# Greasy Ridge, Charged Rim: Fitting a Nanobody to a YagK/YfjJ Domain

Some protein surfaces ask a binder to do two things at once. The site here, on a YagK/YfjJ domain-containing protein from Desulfovibrionaceae, is built from helices and nearby loops. Oily side chains sit among acidic, basic and polar ones, so a binder must bury grease without stranding charge. The binder is a nanobody, a single antibody domain that makes contact mainly through three loops, CDR1 to CDR3.

Every structure and outcome below was computed by a prediction model, and none has been tested in the laboratory. Each mutant was compared with the best design up to that point, the running best. Residues are numbered sequentially along each chain.

Target sequence (possibly one domain of the full protein): MTYYNNDYISEIKDTIERVVIHSSTSRSKNLIIRLDFTYPEGINYPDDNNAFTKFLNSFIKNCTRKGLTPYYVWVREQSMNSIAGKHHFHLVLFLDGNIIQNPHKIYQKATELWGMTVGHSAAGLVHLCSHHLETQYINTAIQIRRNSPDFEQTLNEANKWIQYLSKSYSKEGYPHKVKRYGASQVPAIQQNAALTGPTITTGMCF

Starting nanobody: QVQLVESGGGLVQAEGSLRLSCLVSGDIFSSSILGWYRQAPGKQREFVARIFTLGITVYADSVRGRFTISKDNSKKTLYLQMGSLQPEDTAVYYCRLAYSKGYWGQGTQVTVSS

Folding the sequences together gives this model.
């Protein structure tokens, strides 16, 4: 058991849905890509998140400079099936689909930057993940079009698919403060709207 | 099989109020995005309001501040409280449920007289 607290699982689920909704409603086309990151075999890396957060900072800066207006959610995972028990990272990236449509260009840049971060060729260390959403033409990216008749169903399917990040895998506890997930800052969800009314939701301009 | 049944439409004077309901059969209500659309004669169907699974709401600019979307998961019912109604709000109002597939209700007529 990595953690005991259902509040922690609820927190990540809420965070994921907030990012999915905000990124998909703030622009007419939203491109969603999932990338998985592993470390090279036979190399000892510290059991913290520092390599990944350094990579992510560089990667997000690269996307921002290209005008892609990136949002993200990432989750750290330790799998019993991984060699040497090394942790790995799942990253979901949300980009302005009016500017970029090719997920492979993003995958190639991520692979380059991960390789620079870990000091090793990242060939085979970054994986562009597939989905099986019925509303999509290709299986390596989700395109959400705010003005499409299938907007809500695609959004719901995307949220369900991304919510798999919230599932807990555990065979070990971490004795120190290691974040299990991170995300872009987005407006807060209105949990108890009945007494606060729609003004808070309206003020967020979704 | 999923079915959506709207009710609560009718004729109302300008500045009046109506509450629309949409009863959903099926187990996917609480895990779906829900919304209201409307279609006036000779116009395209347009978005009115949406409520997400965790309760986030979004409104078209034309209805913001006048309409309130809500839901009751235990009753599998979606609501639209419409206030300060104007003749321009006259339309057939459709309930929508989005899961892996999109579903529409049959529509309920709202007519606002001046």
């Amino acid at each position: 058991m990595t953690y005991y607290n259902n509040d922690y699982i609820s927190e990540i689920k809420d965070t994921i849905e907030r990012v999915v909704i905000h990124s998909s409603t703030s622009r007419s086309k939203n491109l969603i890509i999932r990338l998985d990151f592993t470390y090279p075999e036979g190399i000892n890396y510290p059991d913290d998140n520092n390599a990944f957060t350094k990579f992510l900072n560089s990667f997000i800066k690269n996307c921002t400079r290209k005008g892609l207006t990136p949002y993200y959610v990432w989750v750290r995972e330790q799998s019993m099936n991984s060699i040497a028990g090394k942790h790995h990272f799942h990253l979901v990236l949300f980009l302005d689909g009016n500017i970029i449509q090719n997920p492979h260009k993003i995958y190639q840049k991520a692979t380059e930057l991960w390789g620079m971060t870990v000091g090793h060729s990242a060939a085979g260390l970054v994986h562009l993940c597939s989905h099986h959403l019925e509303t999509q033409y290709i299986n390596t990216a989700i395109q959400i079009r705010r003005n499409s008749p299938d907007f809500e169903q695609t959004l719901n399917e995307a949220n369900k698919w991304i919510q798999y990040l919230s599932k807990s895998y555990s065979k070990e506890g971490y004795p120190h403060k290691v974040k299990r997930y991170g995300a872009s800052q987005v407006p807060a969800i209105q949990q108890n709207a009945a007494l606060t009314g729609p003004t808070i939701t309206t003020g967020m301009c979704f | 099989q999923v079915q959506l049944v709207e009710s609560g439409g009718g004729l109302v004077q300008a500045e009046g109020s109506l509450r629309l309901s949409c009863l959903v059969s099926g187990d996917i209500f609480s895990s779906s995005i829900l919304g209201w659309y409307r279609q006036a004669p000779g116009k395209q169907r347009e978005f009115v309001a949406r409520i997400f699974t965790l309760g986030i709401t979004v409104y078209a600019d034309s209805v913001r501040g006048r309409f309130t979307i809500s839901k009751d998961n235990s009753k599998k019912t979606l609501y639209l409280q419409m206030g300060s109604l104007q003749p321009e709000d006259t339309a057939v109002y459709y309930c929508r449920l989005a899961y892996s597939k999109g579903y529409w209700g049959q529509g309920t007529q709202v007519t606002v007289s001046s």

In the starting model, F52 and I56 in the nanobody's CDR2 packed on the target's I21, with F52 also reaching L155 and I56 reaching I189. I33 in CDR1 lay against target E152, L155 and N156. Two arginines, R50 in CDR2 and R96 in CDR3, formed salt bridges with target E152.

## 1. V58N + A98F + Y99T

This mutant changed one CDR2 residue and two in CDR3, and its predicted affinity fell. V58 had packed on target F206; N58 touched T25 instead. F98 kept the contacts of A98 with E152 and Q153. Y99 had packed on and hydrogen-bonded to K160, whereas T99 made a backbone hydrogen bond to N156. The pose also shifted, costing I33 its contacts with L155 and N156. That lost packing may explain the drop, but the three substitutions cannot be separated. The starting design remained the running best.

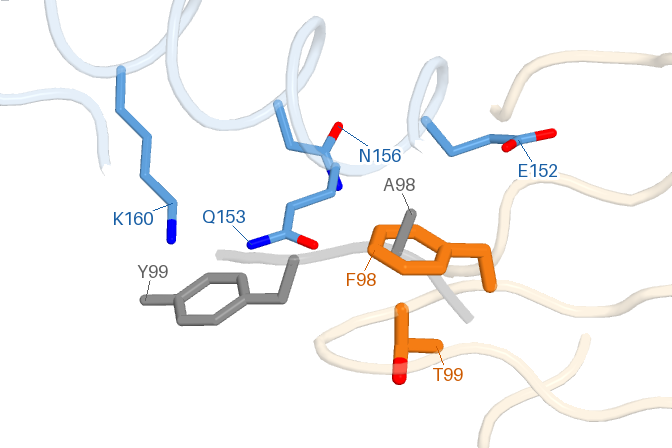
Close-up of A98F and Y99T with target residues E152, Q153, N156 and K160; old side chains are gray, new ones orange and the target's blue. The close-ups each come from a single predicted structure, whose polar contacts are dashed; the text counts only contacts that most of the models share.

## 2. I33N + T53K + A98H

Predicted affinity fell sharply for this mutant, and the model gave no dependable placement for the new side chains. I33 had packed on target E152, L155 and N156, T53 in CDR2 had hydrogen-bonded to E17, and A98 had rested against E152 and Q153. One plausible factor is that asparagine is polar and poorly suited to replace isoleucine beside L155. Lysine at 53 at least had a charge opposite to E17's, but any benefit was not visible in the combined result. The running best was unchanged.

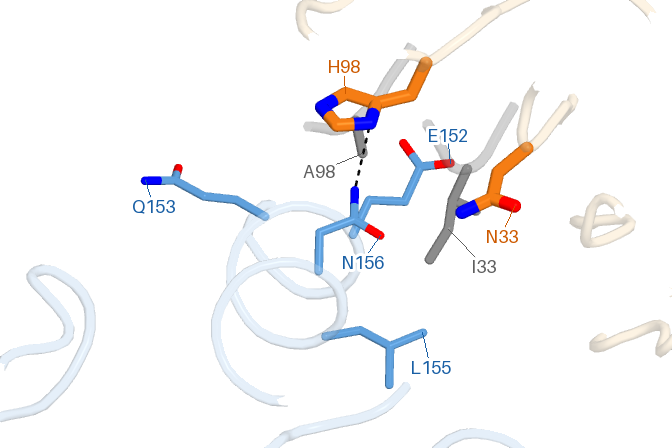
Close-up of I33N and A98H with target residues E152, Q153, L155 and N156.

## 3. I33Q + T57L + S100Q

The combination was predicted to be strongly damaging. I33 was again the substituted residue with the most target contacts. S100 in CDR3 had packed on target E157, while T57 in CDR2 had no steady contact to lose. With no reliable pose for the mutant, its new contacts are unknown. Glutamine's polar side chain may have been a poor substitute for isoleucine's oily one, though the other two changes could have contributed. The starting design stayed in place.

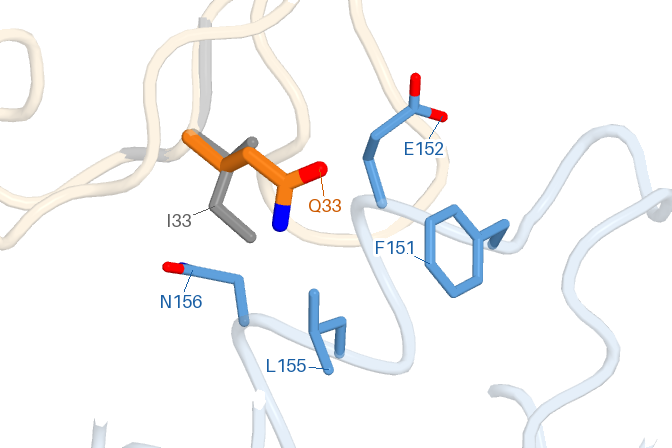
Close-up of I33Q, laid onto the earlier design's pose, with target residues F151, E152, L155 and N156.

## 4. F52I + L54P + G55P

Here three CDR2 residues changed together, and predicted affinity dropped by a large margin. F52 had packed on target I21 and L155. L54 had packed on E17 and hydrogen-bonded to it through its backbone; G55 had no steady contact. Isoleucine is still oily but not aromatic, and proline stiffens a chain and lacks the backbone N–H of other residues. Two prolines side by side may therefore have disturbed the loop, although the model offered no trustworthy pose to show it. The running best was kept.

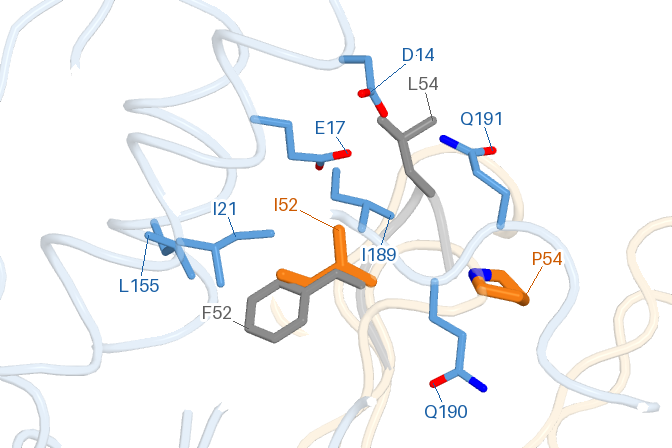
Close-up of F52I and L54P, laid onto the earlier design's pose, with target residues D14, E17, I21, L155, I189, Q190 and Q191.

## 5. F52N + G55N + K101I

The prediction was again a steep loss. Of the three original residues, F52 had the clear contacts, against target I21 and L155. G55 had none that were steady, and K101 in CDR3 only grazed Q153. Asparagine is smaller and polar, so replacing phenylalanine beside two oily target residues probably cost packing. That inference remains tentative because the mutant's own contacts could not be resolved. Nothing was carried forward.

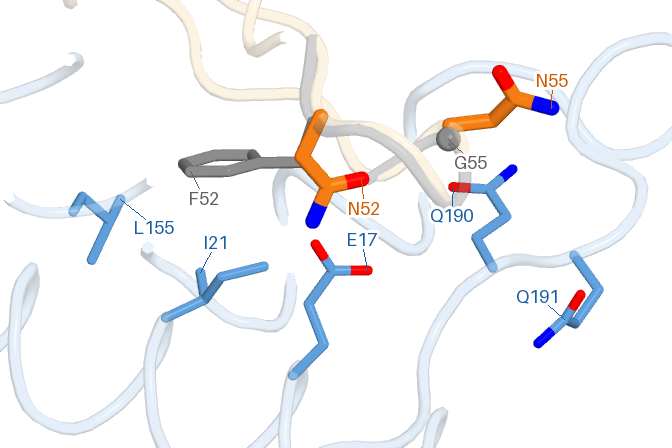
Close-up of F52N and G55N, laid onto the earlier design's pose, with target residues E17, I21, L155, Q190 and Q191.

## 6. F52L + T57L + G102I

This mutant fared far worse than the running best in the predictions. Leucine kept position 52 oily but removed the aromatic ring that had packed on target I21 and L155. T57 had lacked a steady contact, while G102 in CDR3 had made a backbone hydrogen bond to Q153. Isoleucine's added bulk at 102 might have disturbed that close approach, but no confident model was available to confirm it, and the loss cannot be assigned to one substitution. The starting design still led.

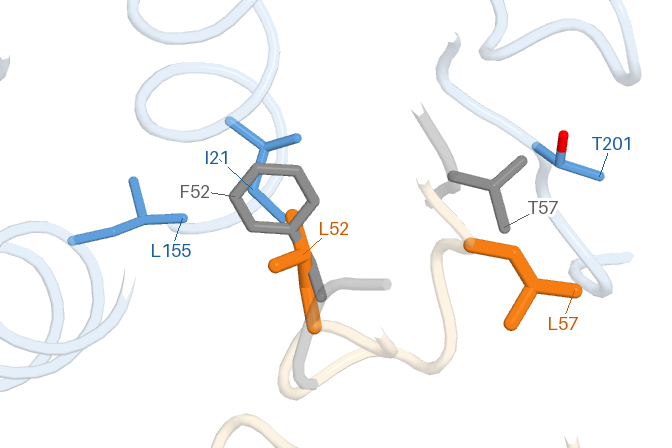
Close-up of F52L and T57L with target residues I21, L155 and T201.

## 7. I33Y + R96L + G102L

Predicted affinity fell, though less drastically than in the previous mutant. R96 had formed a salt bridge with target E152 and hydrogen bonds to Q153 and the backbone of P149. Leucine cannot carry the positive charge needed for that salt bridge, which offers a likely reason for part of the decline. I33 and G102 also had contacts at stake, with E152, L155 and N156 for the former and Q153 for the latter. The new arrangement was too uncertain to read, and the running best did not change.

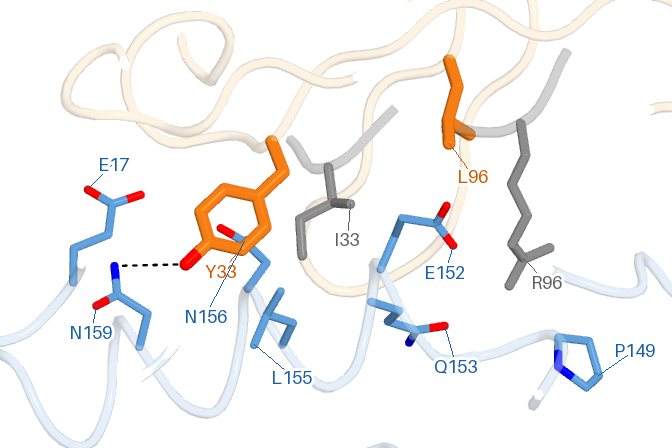
Close-up of I33Y and R96L with target residues E17, P149, E152, Q153, L155, N156 and N159.

## 8. S31P + I33M + L54Y

Together, these CDR1 and CDR2 substitutions were predicted to be damaging. S31 had made a backbone hydrogen bond to target N156, I33 had packed on E152, L155 and N156, and L54 had contacted E17 by packing and through its backbone. Methionine preserved an oily character at 33, so polarity there does not explain the result. Proline's constraint on the CDR1 backbone is one possible cause, but the pose was not confident enough to test it. The starting design was retained.

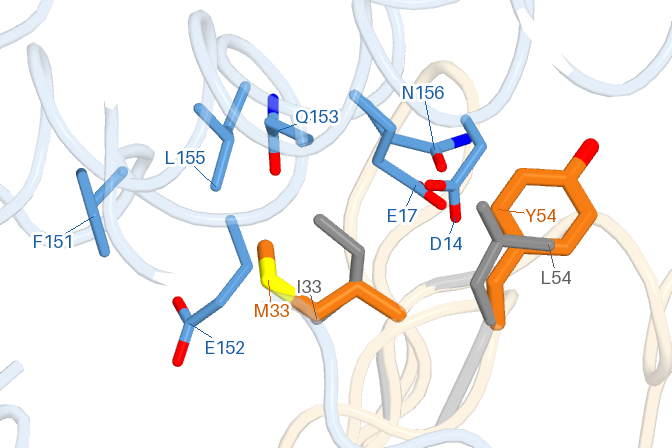
Close-up of L54Y and I33M, laid onto the earlier design's pose, with target residues D14, E17, F151, E152, Q153, L155 and N156.

## 9. V58D + Y99S + G102P

Predicted affinity rose, and this mutant became the running best. V58 had packed on target F206; D58 packed on T25 and formed a salt bridge with R146. Y99 gave up its contacts with K160 as S99 made a backbone hydrogen bond to N156, and P102 retained only a marginal contact with Q153 where G102 had hydrogen-bonded. The whole pose was different. An acid facing a basic arginine is a sensible source of the gain, especially since N58 in mutant 1 reached T25 without that salt bridge. Still, the partner substitutions differed, so D58 cannot take sole credit.

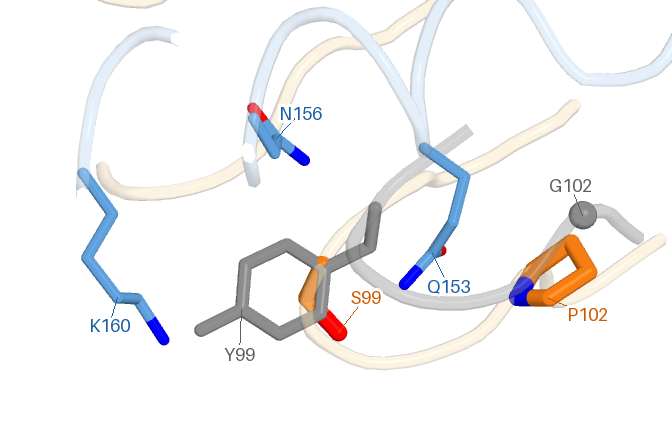
Close-up of Y99S and G102P with target residues Q153, N156 and K160.

## 10. I33N + D58G + S99T

Measured against the new running best, this mutant was predicted to lose a great deal of affinity. In the new pose, I33 packed on target E152 only, D58 touched T25 and paired with R146, and S99 used its backbone to hydrogen-bond to N156. Glycine has no side chain with which to keep the salt bridge, a likely contributor to the loss. I33N changed at the same time, however, and the mutant's pose was unclear. The design from mutant 9 stayed on top.

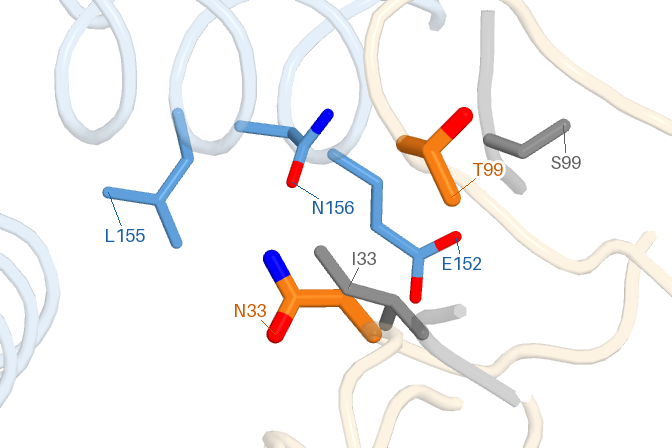
Close-up of I33N and S99T with target residues E152, L155 and N156.

## 11. L54S + S99Y + P102G

The trio was predicted to be advantageous and replaced the running best. L54 had packed on target E17, while S54 made no steady contact. Y99 preserved the backbone hydrogen bond to N156, and G102 still only brushed Q153. Elsewhere, the framework residue Y37 gained a hydrogen bond to the backbone of S148 and packing on P149, and F47 packed on N147; R50 lost its packing on E152. These new framework contacts may account for the gain, but which substitution prompted them is unknown. Positions 99 and 102 were now back to their starting residues.

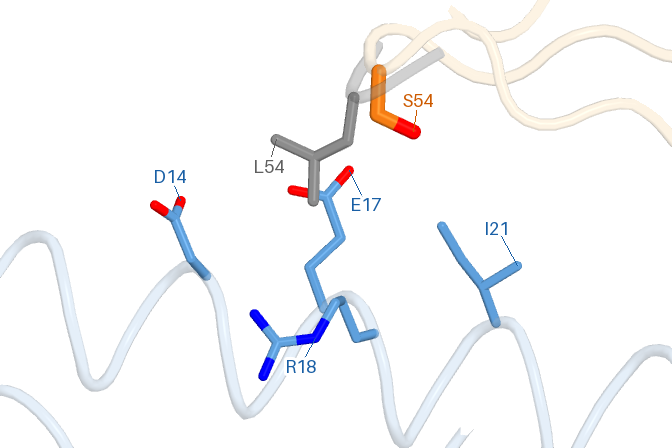
Close-up of L54S with target residues D14, E17, R18 and I21.

## 12. I33S + F52L + G102L

A large predicted loss followed from this combination. By now F52 packed on four target residues, I21, T25, F151 and L155, while I33 lay against E152 and G102 barely met Q153. Leucine was still oily but lacked the aromatic ring, and serine removed most of the oily bulk at 33. Reduced packing is a reasonable inference, yet no firm pose emerged and the contributions stayed mixed. Mutant 11 remained the running best.

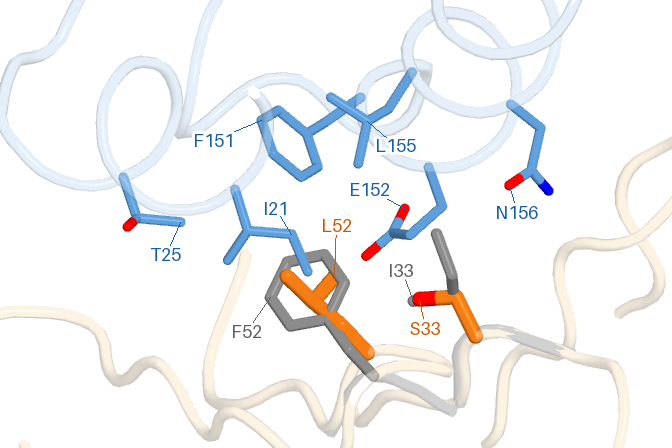
Close-up of F52L and I33S, laid onto the earlier design's pose, with target residues I21, T25, F151, E152, L155 and N156.

## 13. F52L + T53I + I56V

Predicted affinity again fell heavily. This CDR2 mutant altered both F52, with its four packing partners, and I56, which packed on target I21 and I189. T53 made only marginal contact with E17. Leucine and valine are both oily, but each is smaller than the residue it replaced, so the mutant may have filled the surface less completely. Its contacts could not be established with confidence, and the running best stood.

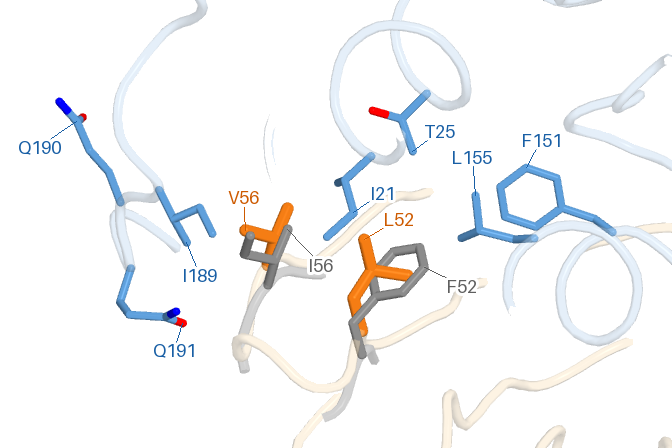
Close-up of F52L and I56V with target residues I21, T25, F151, L155, I189, Q190 and Q191.

## 14. R50L + S54N + Y59S

The model judged this mutant much weaker than the running best. R50 had packed on target F151, formed a salt bridge with E152 and hydrogen-bonded to the backbone of R146, despite the like charge nearby. Y59 had made a backbone hydrogen bond to R146, and S54 had no steady contact. Leucine could not replace the charge that paired with E152, which probably mattered, although Y59S may also have contributed. No reliable new pose was found, and no substitution was retained.

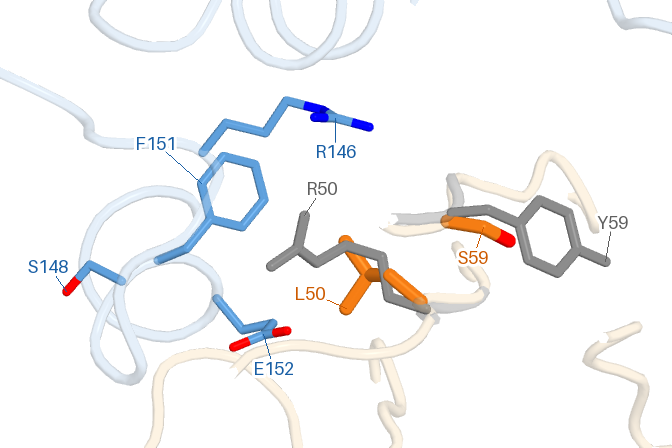
Close-up of R50L and Y59S, laid onto the earlier design's pose, with target residues R146, S148, F151 and E152.

## 15. F52W + I56V + R96W

Predicted affinity dropped far below that of the running best. Tryptophan kept position 52 aromatic but made it larger than the phenylalanine that had packed on target I21, T25, F151 and L155. I56V trimmed an oily contact with I21 and I189, while R96W removed the positive charge that had paired with E152. Losing that charge is one likely penalty, but the uncertain pose leaves the three effects entangled. Mutant 11 kept its place.

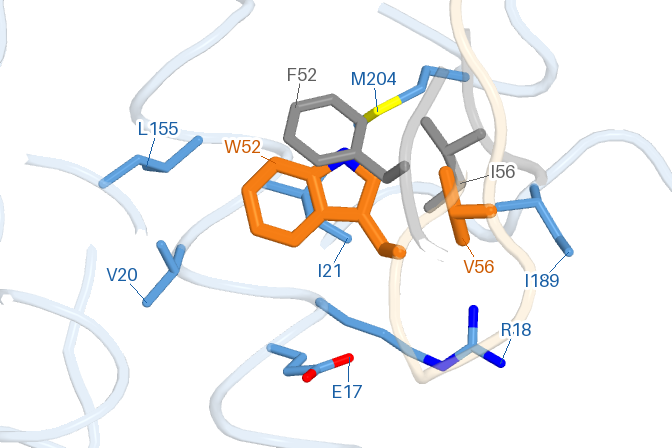
Close-up of F52W and I56V with target residues E17, R18, V20, I21, L155, I189 and M204.

## 16. Y59I + R96M + G102F

This set was predicted to be severely damaging. R96 had held target E152 through a salt bridge and hydrogen-bonded to the backbone of P149. Methionine is long but uncharged, so it could not preserve the salt bridge, a probable part of the loss. Y59's backbone hydrogen bond to R146 and G102's slight contact with Q153 were also put at risk. As the model could not place the mutant securely, their separate effects remain unknown. The running best was unaltered.

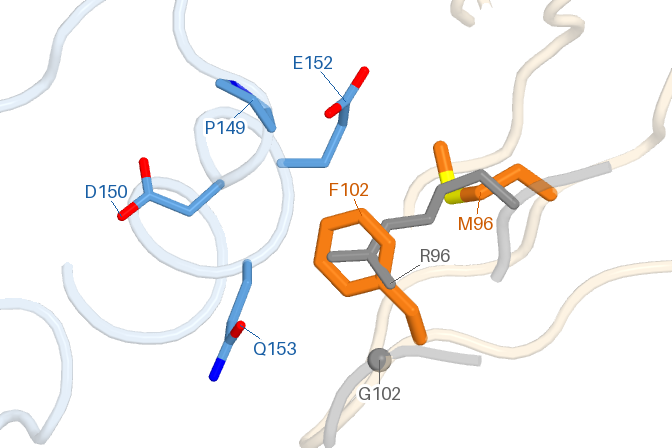
Close-up of G102F and R96M with target residues P149, D150, E152 and Q153.

## 17. F52Q + I56V + D58S

Predicted affinity fell by a wide margin. F52 had packed on target I21, T25, F151 and L155, I56 on I21 and I189, and D58 had paired with R146 while touching T25. Glutamine brought polarity to an oily contact, and serine lacked the negative charge needed for the salt bridge. Either loss could have hurt, but the mutant had no confident pose to distinguish them. Mutant 11 was therefore still the running best.

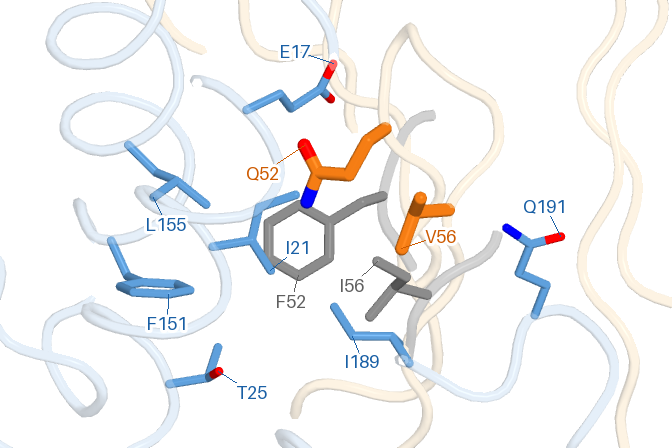
Close-up of F52Q and I56V with target residues E17, I21, T25, F151, L155, I189 and Q191.

## The final design

Mutant 11 finished as the overall best, with a predicted affinity far above that of the starting design. Only L54S and V58D separated the two sequences. The predicted interface was moderately confident.

Final nanobody: QVQLVESGGGLVQAEGSLRLSCLVSGDIFSSSILGWYRQAPGKQREFVARIFTSGITDYADSVRGRFTISKDNSKKTLYLQMGSLQPEDTAVYYCRLAYSKGYWGQGTQVTVSS

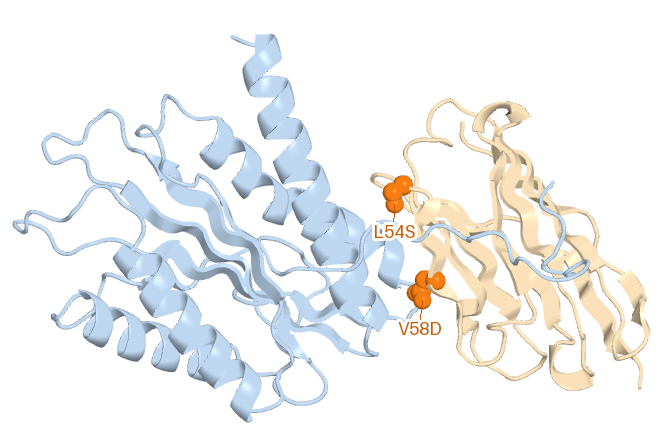
The whole final complex, with the target in pale blue, the binder in pale orange and the side chains that differ from the start as orange spheres.

## What this target wants from a binder

The predictions favor an oily CDR2 center. F52 covered target I21, T25, F151 and L155, and every mutant that replaced it, whether with a smaller, polar or larger aromatic residue, fell sharply. I56 supported it against I21 and I189, but I56V was tried only alongside changes at 52, so its own cost is unknown. At position 33, isoleucine is the safest choice: the polar replacements all appeared in steep losses, while tyrosine and methionine appeared in smaller ones, always with other substitutions.

Around that center, charge should match charge. The predictions favor arginine at 50 and 96 facing target E152; uncharged replacements at either position came only in mutants that fell. Aspartate at 58 suits target R146, and asparagine, glycine and serine there all accompanied losses.

Position 54 needs no large contact of its own. Serine belonged to an improved mutant, whereas proline, tyrosine and asparagine came in weaker ones. Position 99 can meet N156 through its backbone with different side chains. Glycine is the prudent choice at 102, since bulky oily residues appeared only in losses, although proline was tolerated within an improved mutant. The main things to avoid are polar residues in the oily center and uncharged ones where a salt bridge is available. Because the substitutions came in groups, these remain predicted preferences, not proven rules.